The target is acylphosphatase from Candidatus Dependentiae.

Target sequence: MNKCLKIQLTLEMKEGFLQSFIQHNARLFDLEGTAQFTSPDKLRVVVCGEKDLVDNFIDIIHKESLPSGITDIEIEPYIKDKDYRGVFRVIE

Starting nanobody, numbered sequentially along the chain: QVQLQESGGGLVQAGGSLRLSCAASGHTDSLAAMGWFRQAPGKEREFVGAITTYSGTTSYADSVKDRFTISRDNAKNTVYLEMNNLKPEDTAVYYCAASRRYSVYRPDSFPYAYWGQGTQVTVSS

Co-folded model of the target and the binder:
Amino acid sequence: MNKCLKIQLTLEMKEGFLQSFIQHNARLFDLEGTAQFTSPDKLRVVVCGEKDLVDNFIDIIHKESLPSGITDIEIEPYIKDKDYRGVFRVIE
Amino acid sequence: QVQLQESGGGLVQAGGSLRLSCAASGHTDSLAAMGWFRQAPGKEREFVGAITTYSGTTSYADSVKDRFTISRDNAKNTVYLEMNNLKPEDTAVYYCAASRRYSVYRPDSFPYAYWGQGTQVTVSS
Repeated sequence: MNKCLKIQLTLEMKEGFLQSFIQHNARLFDLEGTAQFTSPDKLRVVVCGEKDLVDNFIDIIHKESLPSGITDIEIEPYIKDKDYRGVFRVIE
Repeated sequence: QVQLQESGGGLVQAGGSLRLSCAASGHTDSLAAMGWFRQAPGKEREFVGAITTYSGTTSYADSVKDRFTISRDNAKNTVYLEMNNLKPEDTAVYYCAASRRYSVYRPDSFPYAYWGQGTQVTVSS
């Protein structure tokens, strides 16, 4: 069963490696979607994929949040309104 | 769109134990956290603890830390509150709450959108 989530990450200190970390793990779990900073301190992540793999991705984000400078994680369901064509992409 | 139903409340002697359950139904796949609050007569509602629905990370109020444990079952739709070494000051109506959002920084201050009707816990001395 596939699902999509929108995740908003709030950062106290902007770290350039966070987008690469997100992209790596999304691809590792065969997730499609995007990552994009919507402001200097907010990273918006959309992930869609198999339910258990999406859950694994979220688990990694929670475990790595403190070392990565993440201070807030907001997760909500996302109704997929785009065809990501199996690709996870960082939007610069 | 999410309904929460508590069970397991009752009367227990001080020093005893009790387990509360909260069953969630409806659009539960969207929940990021579930938690427990309590309200004693004449007092404001206070945070007891919460668990994230994805990683199972728990947070507790200082007053119940080391005495209360929150867990989820494998079905992911039921959350438990195991209360041990109960004290008369634990007497309250216990509410299950749930949110589609979860703040790592402020789990006790985050507005929870869904609430159960509550279950009474009474601890006699």

All structures and binding outcomes here are computed predictions, and none was measured in an assay.

## Trial 1: Y54F and Y105R

The nanobody mutations Y54F and Y105R weakened predicted binding relative to the reference, the best design so far, here the starting one. Y54, in CDR2, had rested against the target's L5, D55, I58 and I75, and Y105, in CDR3, against its T71. The variant could not be placed reliably, leaving no contacts to explain the loss.

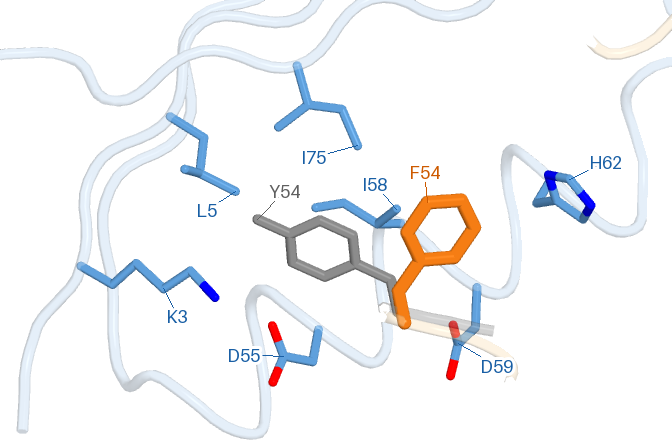
Y54F near target D55, I58 and I75, with the old side chain gray, the new one orange and target residues blue. Only one of the repeated predictions is pictured each time, with dashes for its possible hydrogen bonds; the text counts only contacts that most of the models share.

## Trial 2: S30T, A32M, Y54F and Y105E

All told, this variant was predicted to bind about as well as the reference, which stayed. In CDR1, T30 added target E76 to the existing P77 contact, and M32 settled against target I75. However, F54 lost target L5 and D55, and E105 put a negative charge near target E12. Gains and losses may have cancelled.

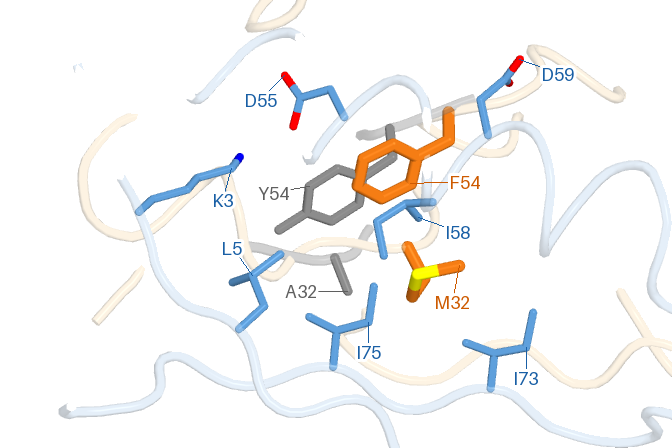
Y54F and A32M near target I58 and I75.

## Trial 3: Y54R

For Y54R alone, the predicted consequence was a loss of binding. No dependable pose emerged. Arginine might seem a match for target D55, but a flexible, charged chain probably covered the greasy L5, I58 and I75 less well than a ring.

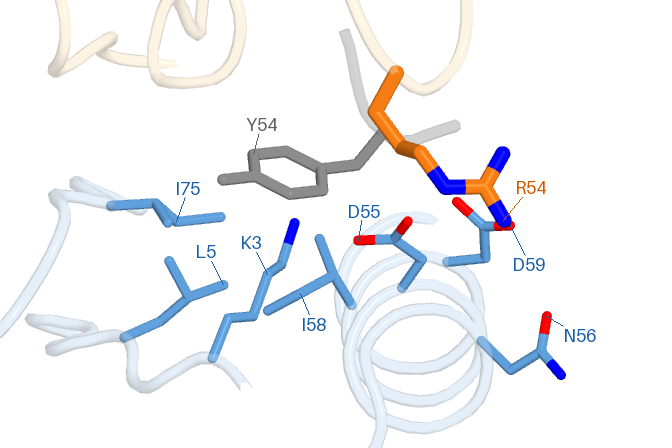
Y54R near target D55, I58 and I75.

## Trial 4: A33I, Y54W, Y102I and Y105R

With these four mutations, predicted recognition of the target improved, and the variant became the reference. The broader ring of W54 gave up target L5 but reached D59 and H62 while keeping D55, I58 and I75. Where Y102 had only grazed the target, I102 lay against its H62 and hydrogen-bonded to its I73, backbone to backbone. R105 traded target T71 for L66 and a salt bridge with E12. I33, like the alanine before it, made no lasting contact.

Nearby, the nanobody's R101 gained a salt bridge to target D72 as S103 lost its hydrogen bond there. No single mutation could be credited.

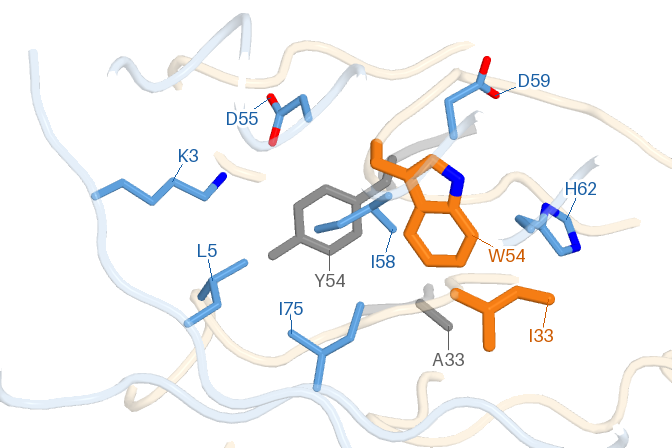
Y54W and A33I, with target I58, D59, H62 and I75.

## Trial 5: A32L and R101Q

Modelled binding deteriorated with A32L and R101Q, and the pose was uncertain. A32 had only brushed target I75, while R101 had lain along target E74 and paired with D72. Neutral glutamine cannot form that salt bridge, but the bulkier leucine could also have been responsible.

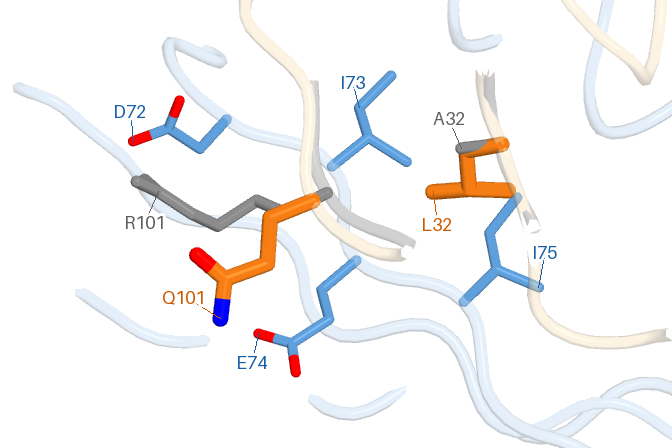
R101Q and A32L laid onto the earlier pose, near target D72, E74 and I75.

## Trial 6: S30L and R105W

The S30L and R105W variant was predicted to bind more weakly, again without a trustworthy pose. S30 had touched target E76 and P77, and R105 target E12 and L66. Tryptophan removed the charge that complemented E12, a plausible cost that could not be separated from that of S30L.

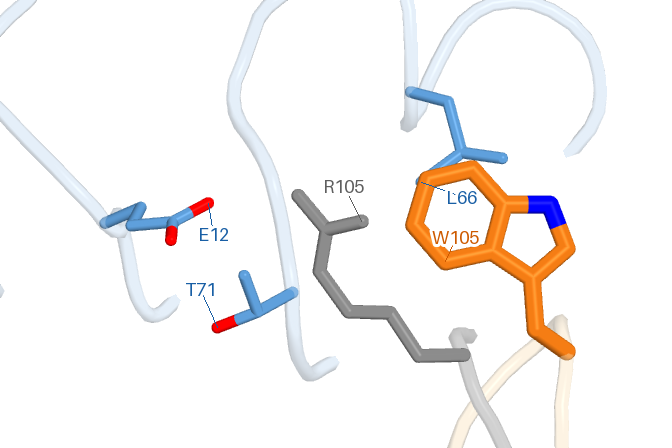
R105W laid onto the earlier pose, near target E12 and L66.

## Trial 7: D29N and R101Q

Together, D29N and R101Q brought a loss in predicted binding. D29, in CDR1, had leaned on target P77, and R101 had paired with target D72. Both charges were removed, and the unresolved pose could not show which mattered.

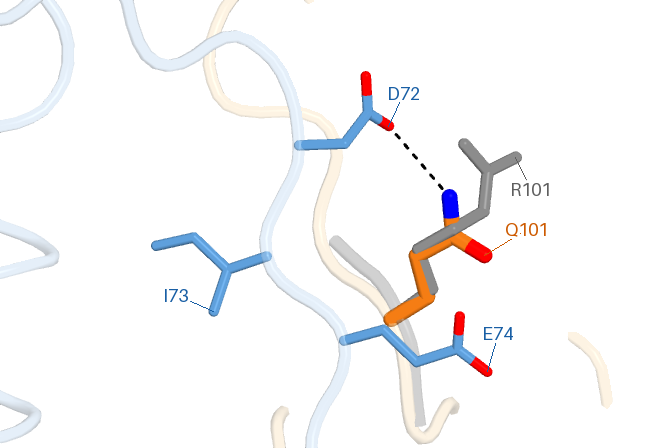
R101Q near target D72 and E74.

## Trial 8: D29S

With D29S alone, computed recognition was poorer than in the reference, and no convincing pose formed. The aspartate's contact with target P77 hardly explains this. It may have helped shape CDR1, which would also fit the result with D29N.

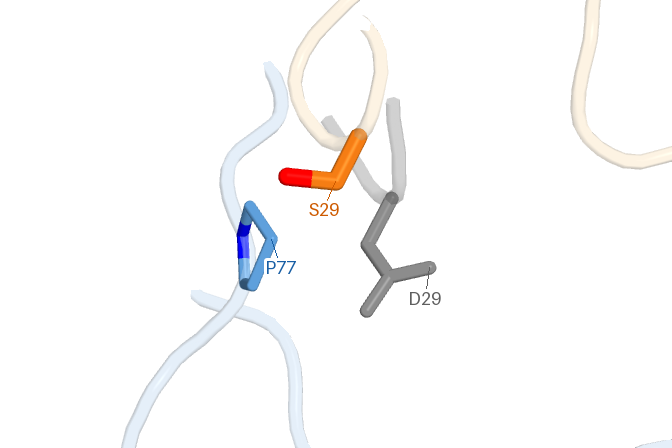
D29S near target P77.

## Trial 9: Y112G

Predicted binding improved greatly with Y112G, which was carried forward. Neither tyrosine nor glycine at this CDR3 position touched the target consistently, so the effect was presumably indirect, perhaps letting the loop settle differently. The nanobody's V104 gained target I70 and I73, while other contacts vanished, including the backbone hydrogen bond from its R100 to target I75. These shifts do not readily explain so large a gain.

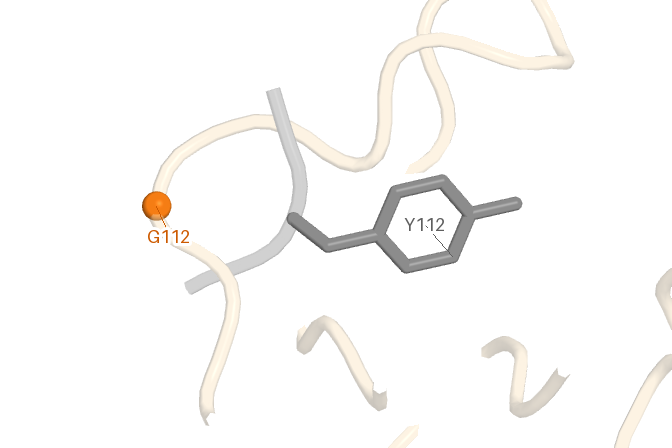
Y112G with the old binder laid onto the new pose, and no target residue close enough to draw.

## Trial 10: R101N

The R101N variant was predicted to bind more strongly and became the reference. Asparagine kept the contact with target E74 but gave up the salt bridge to D72. Meanwhile, the nanobody's R100 formed a salt bridge with target E74 and recovered its backbone bond to I75. That may have compensated, and it suggests the D72 pairing was dispensable here.

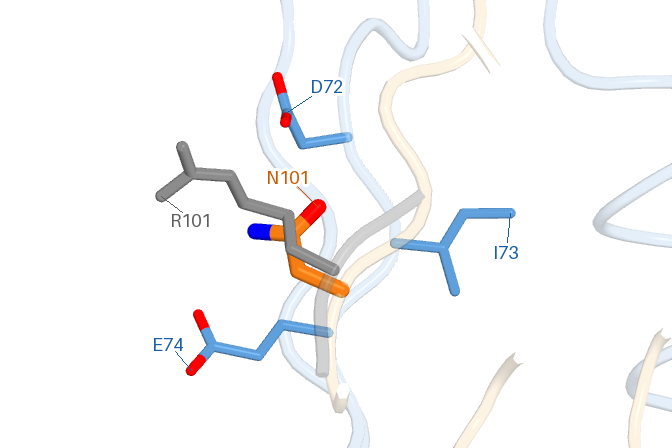
R101N near target D72 and E74.

## Trial 11: S55Q and N101R

Combining S55Q with N101R gave a further predicted gain, and both were kept. In CDR2, S55 had hydrogen-bonded to target D59. The longer glutamine still touched D59 but bonded to target N56 instead. R101 restored the salt bridge with target D72. This variant differed from the trial 9 design only by S55Q, which points to glutamine as the useful change.

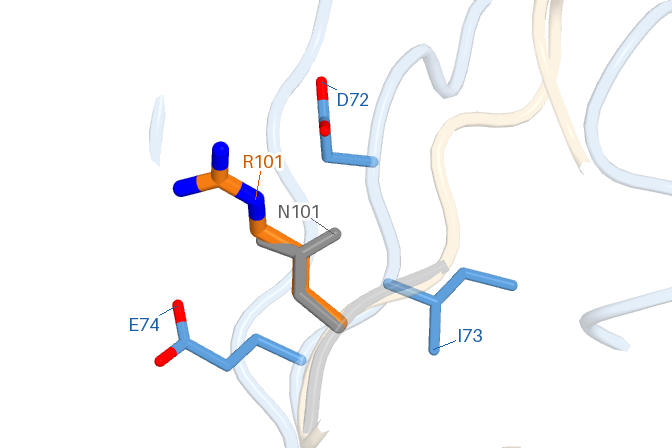
N101R near target D72 and E74.

## Trial 12: I102R and V104Y

With I102R and V104Y, predicted recognition was far poorer than in the reference. V104 had nestled among target S65, L66, I70 and T71. Tyrosine kept these and added H62, D72 and I73. Both new side chains hydrogen-bonded to target H62, and both positions kept their backbone bonds, but the nanobody's Q55 lost target N56 and D59. Despite the added contacts, two large residues may have crowded a site suited to compact, nonpolar ones.

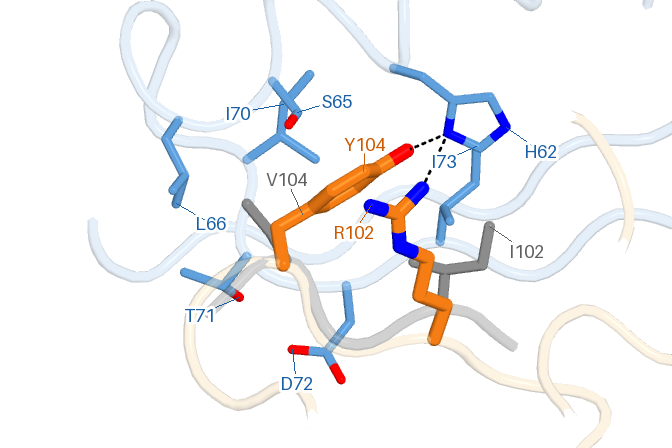
V104Y and I102R near target H62, L66 and I73.

## Trial 13: T57P

Modelled binding held roughly steady with T57P, and the reference stayed. Threonine and proline alike only skimmed target D59 from CDR2. The nanobody's Q55 lost target N56 and D59, and its I102 lost H62, so those particular contacts may not have been essential.

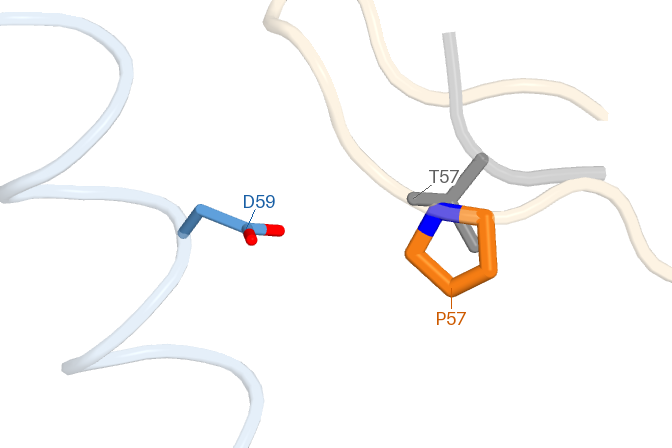
T57P near target D59.

## Trial 14: W54Y, R100K, I102V and R105Q

This variant was expected to bind more weakly. Y54 hydrogen-bonded to target H62 but no longer reached I75, and the shorter V102 lost H62. K100 and Q105 lacked the salt bridges to target E74 and E12, respectively. The backbone bonds at 100 and 102 survived, suggesting that side-chain fit mattered too, though no one mutation could be blamed.

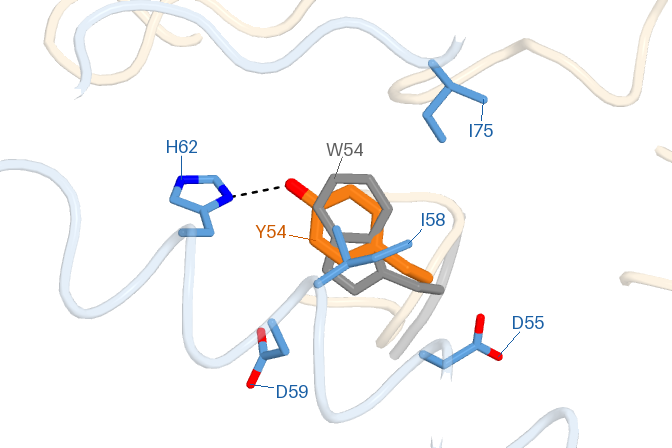
W54Y near target I58, H62 and I75.

## Trial 15: S30K and R101D

S30K with R101D caused a large loss in predicted binding, and the nanobody adopted a different pose. Position 30 moved from target I75 to L28, and D101 had no persistent contact. Repulsion from target D72 and E74 is a likely contributor, since neutral asparagine had been tolerated at 101, but S30K was not tested alone.

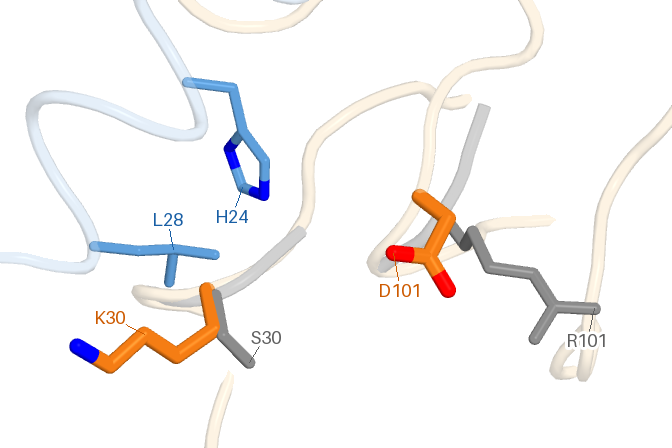
S30K and R101D with the old binder laid onto the new pose, near target H24 and L28.

## Trial 16: S30F, W54F, R101T and I102V

Computed recognition was poorer with these four mutations. F30 added target P77 to the existing I75 contact, but the smaller ring of F54 lost I75. T101 touched target D72 and E74 without a salt bridge, and V102 again fell short of target H62. Thinner packing at the center may have outweighed the gain at the edge.

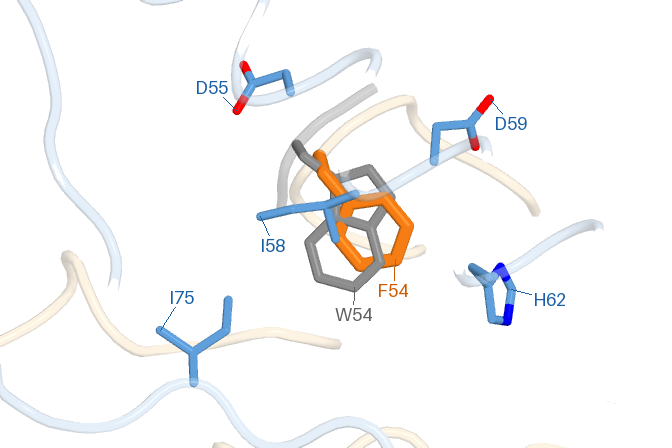
W54F near target I58, H62 and I75.

## Trial 17: S30P, R100K, R101S and I102L

Predicted binding deteriorated sharply with this set. P30 shifted from target I75 to E76 and P77, while L102 kept the contacts isoleucine had made. K100 and S101 formed no salt bridges with target E74 or D72. Losing both pairings may have been costly, though the other mutations could have contributed.

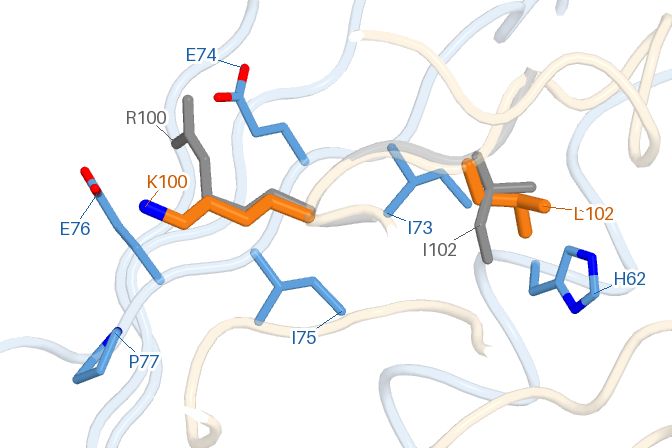
R100K and I102L near target H62, I73, E74 and I75.

## What the target wants

The best design came from trial 11. It carried A33I, Y54W, S55Q, Y102I, Y105R and Y112G, had a confidently modelled interface, and was predicted to bind far better than the starting nanobody.

Final sequence: QVQLQESGGGLVQAGGSLRLSCAASGHTDSLAIMGWFRQAPGKEREFVGAITTWQGTTSYADSVKDRFTISRDNAKNTVYLEMNNLKPEDTAVYYCAASRRISVRRPDSFPGAYWGQGTQVTVSS

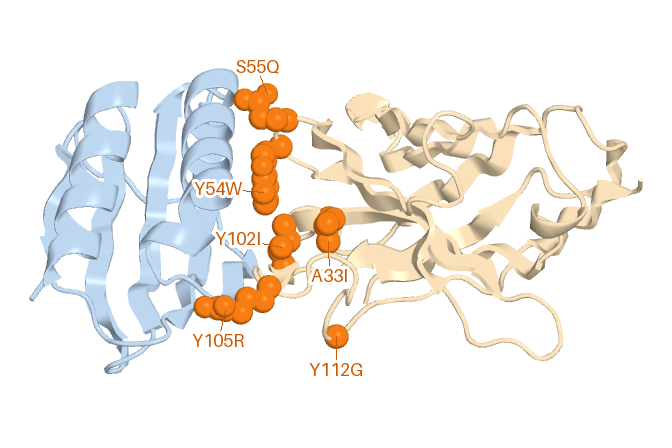
The whole final complex, with the target pale blue, the binder pale orange and side chains that differ from the start as orange spheres.

The predictions favor a broad aromatic at nanobody position 54, with tryptophan spanning the target's helix at I58 and H62 and its strand at I75. Beside it, they favor glutamine at 55, within reach of target N56 and D59.

In CDR3, the favored designs ran backbone hydrogen bonds from positions 100, 102 and 104 to target I75, I73 and T71, with compact, nonpolar I102 and V104. Arginines at 100 and 105 complemented target E74 and E12. Position 101 accepted arginine or asparagine. Away from the contacts, glycine at 112 gave the largest predicted gain from a single mutation.

The predictions argue against arginine at 54 and serine at 29. With less certainty, because the mutations came in groups, they also disfavor a negative charge at 101, large side chains at both 102 and 104, and giving up several salt bridges at once.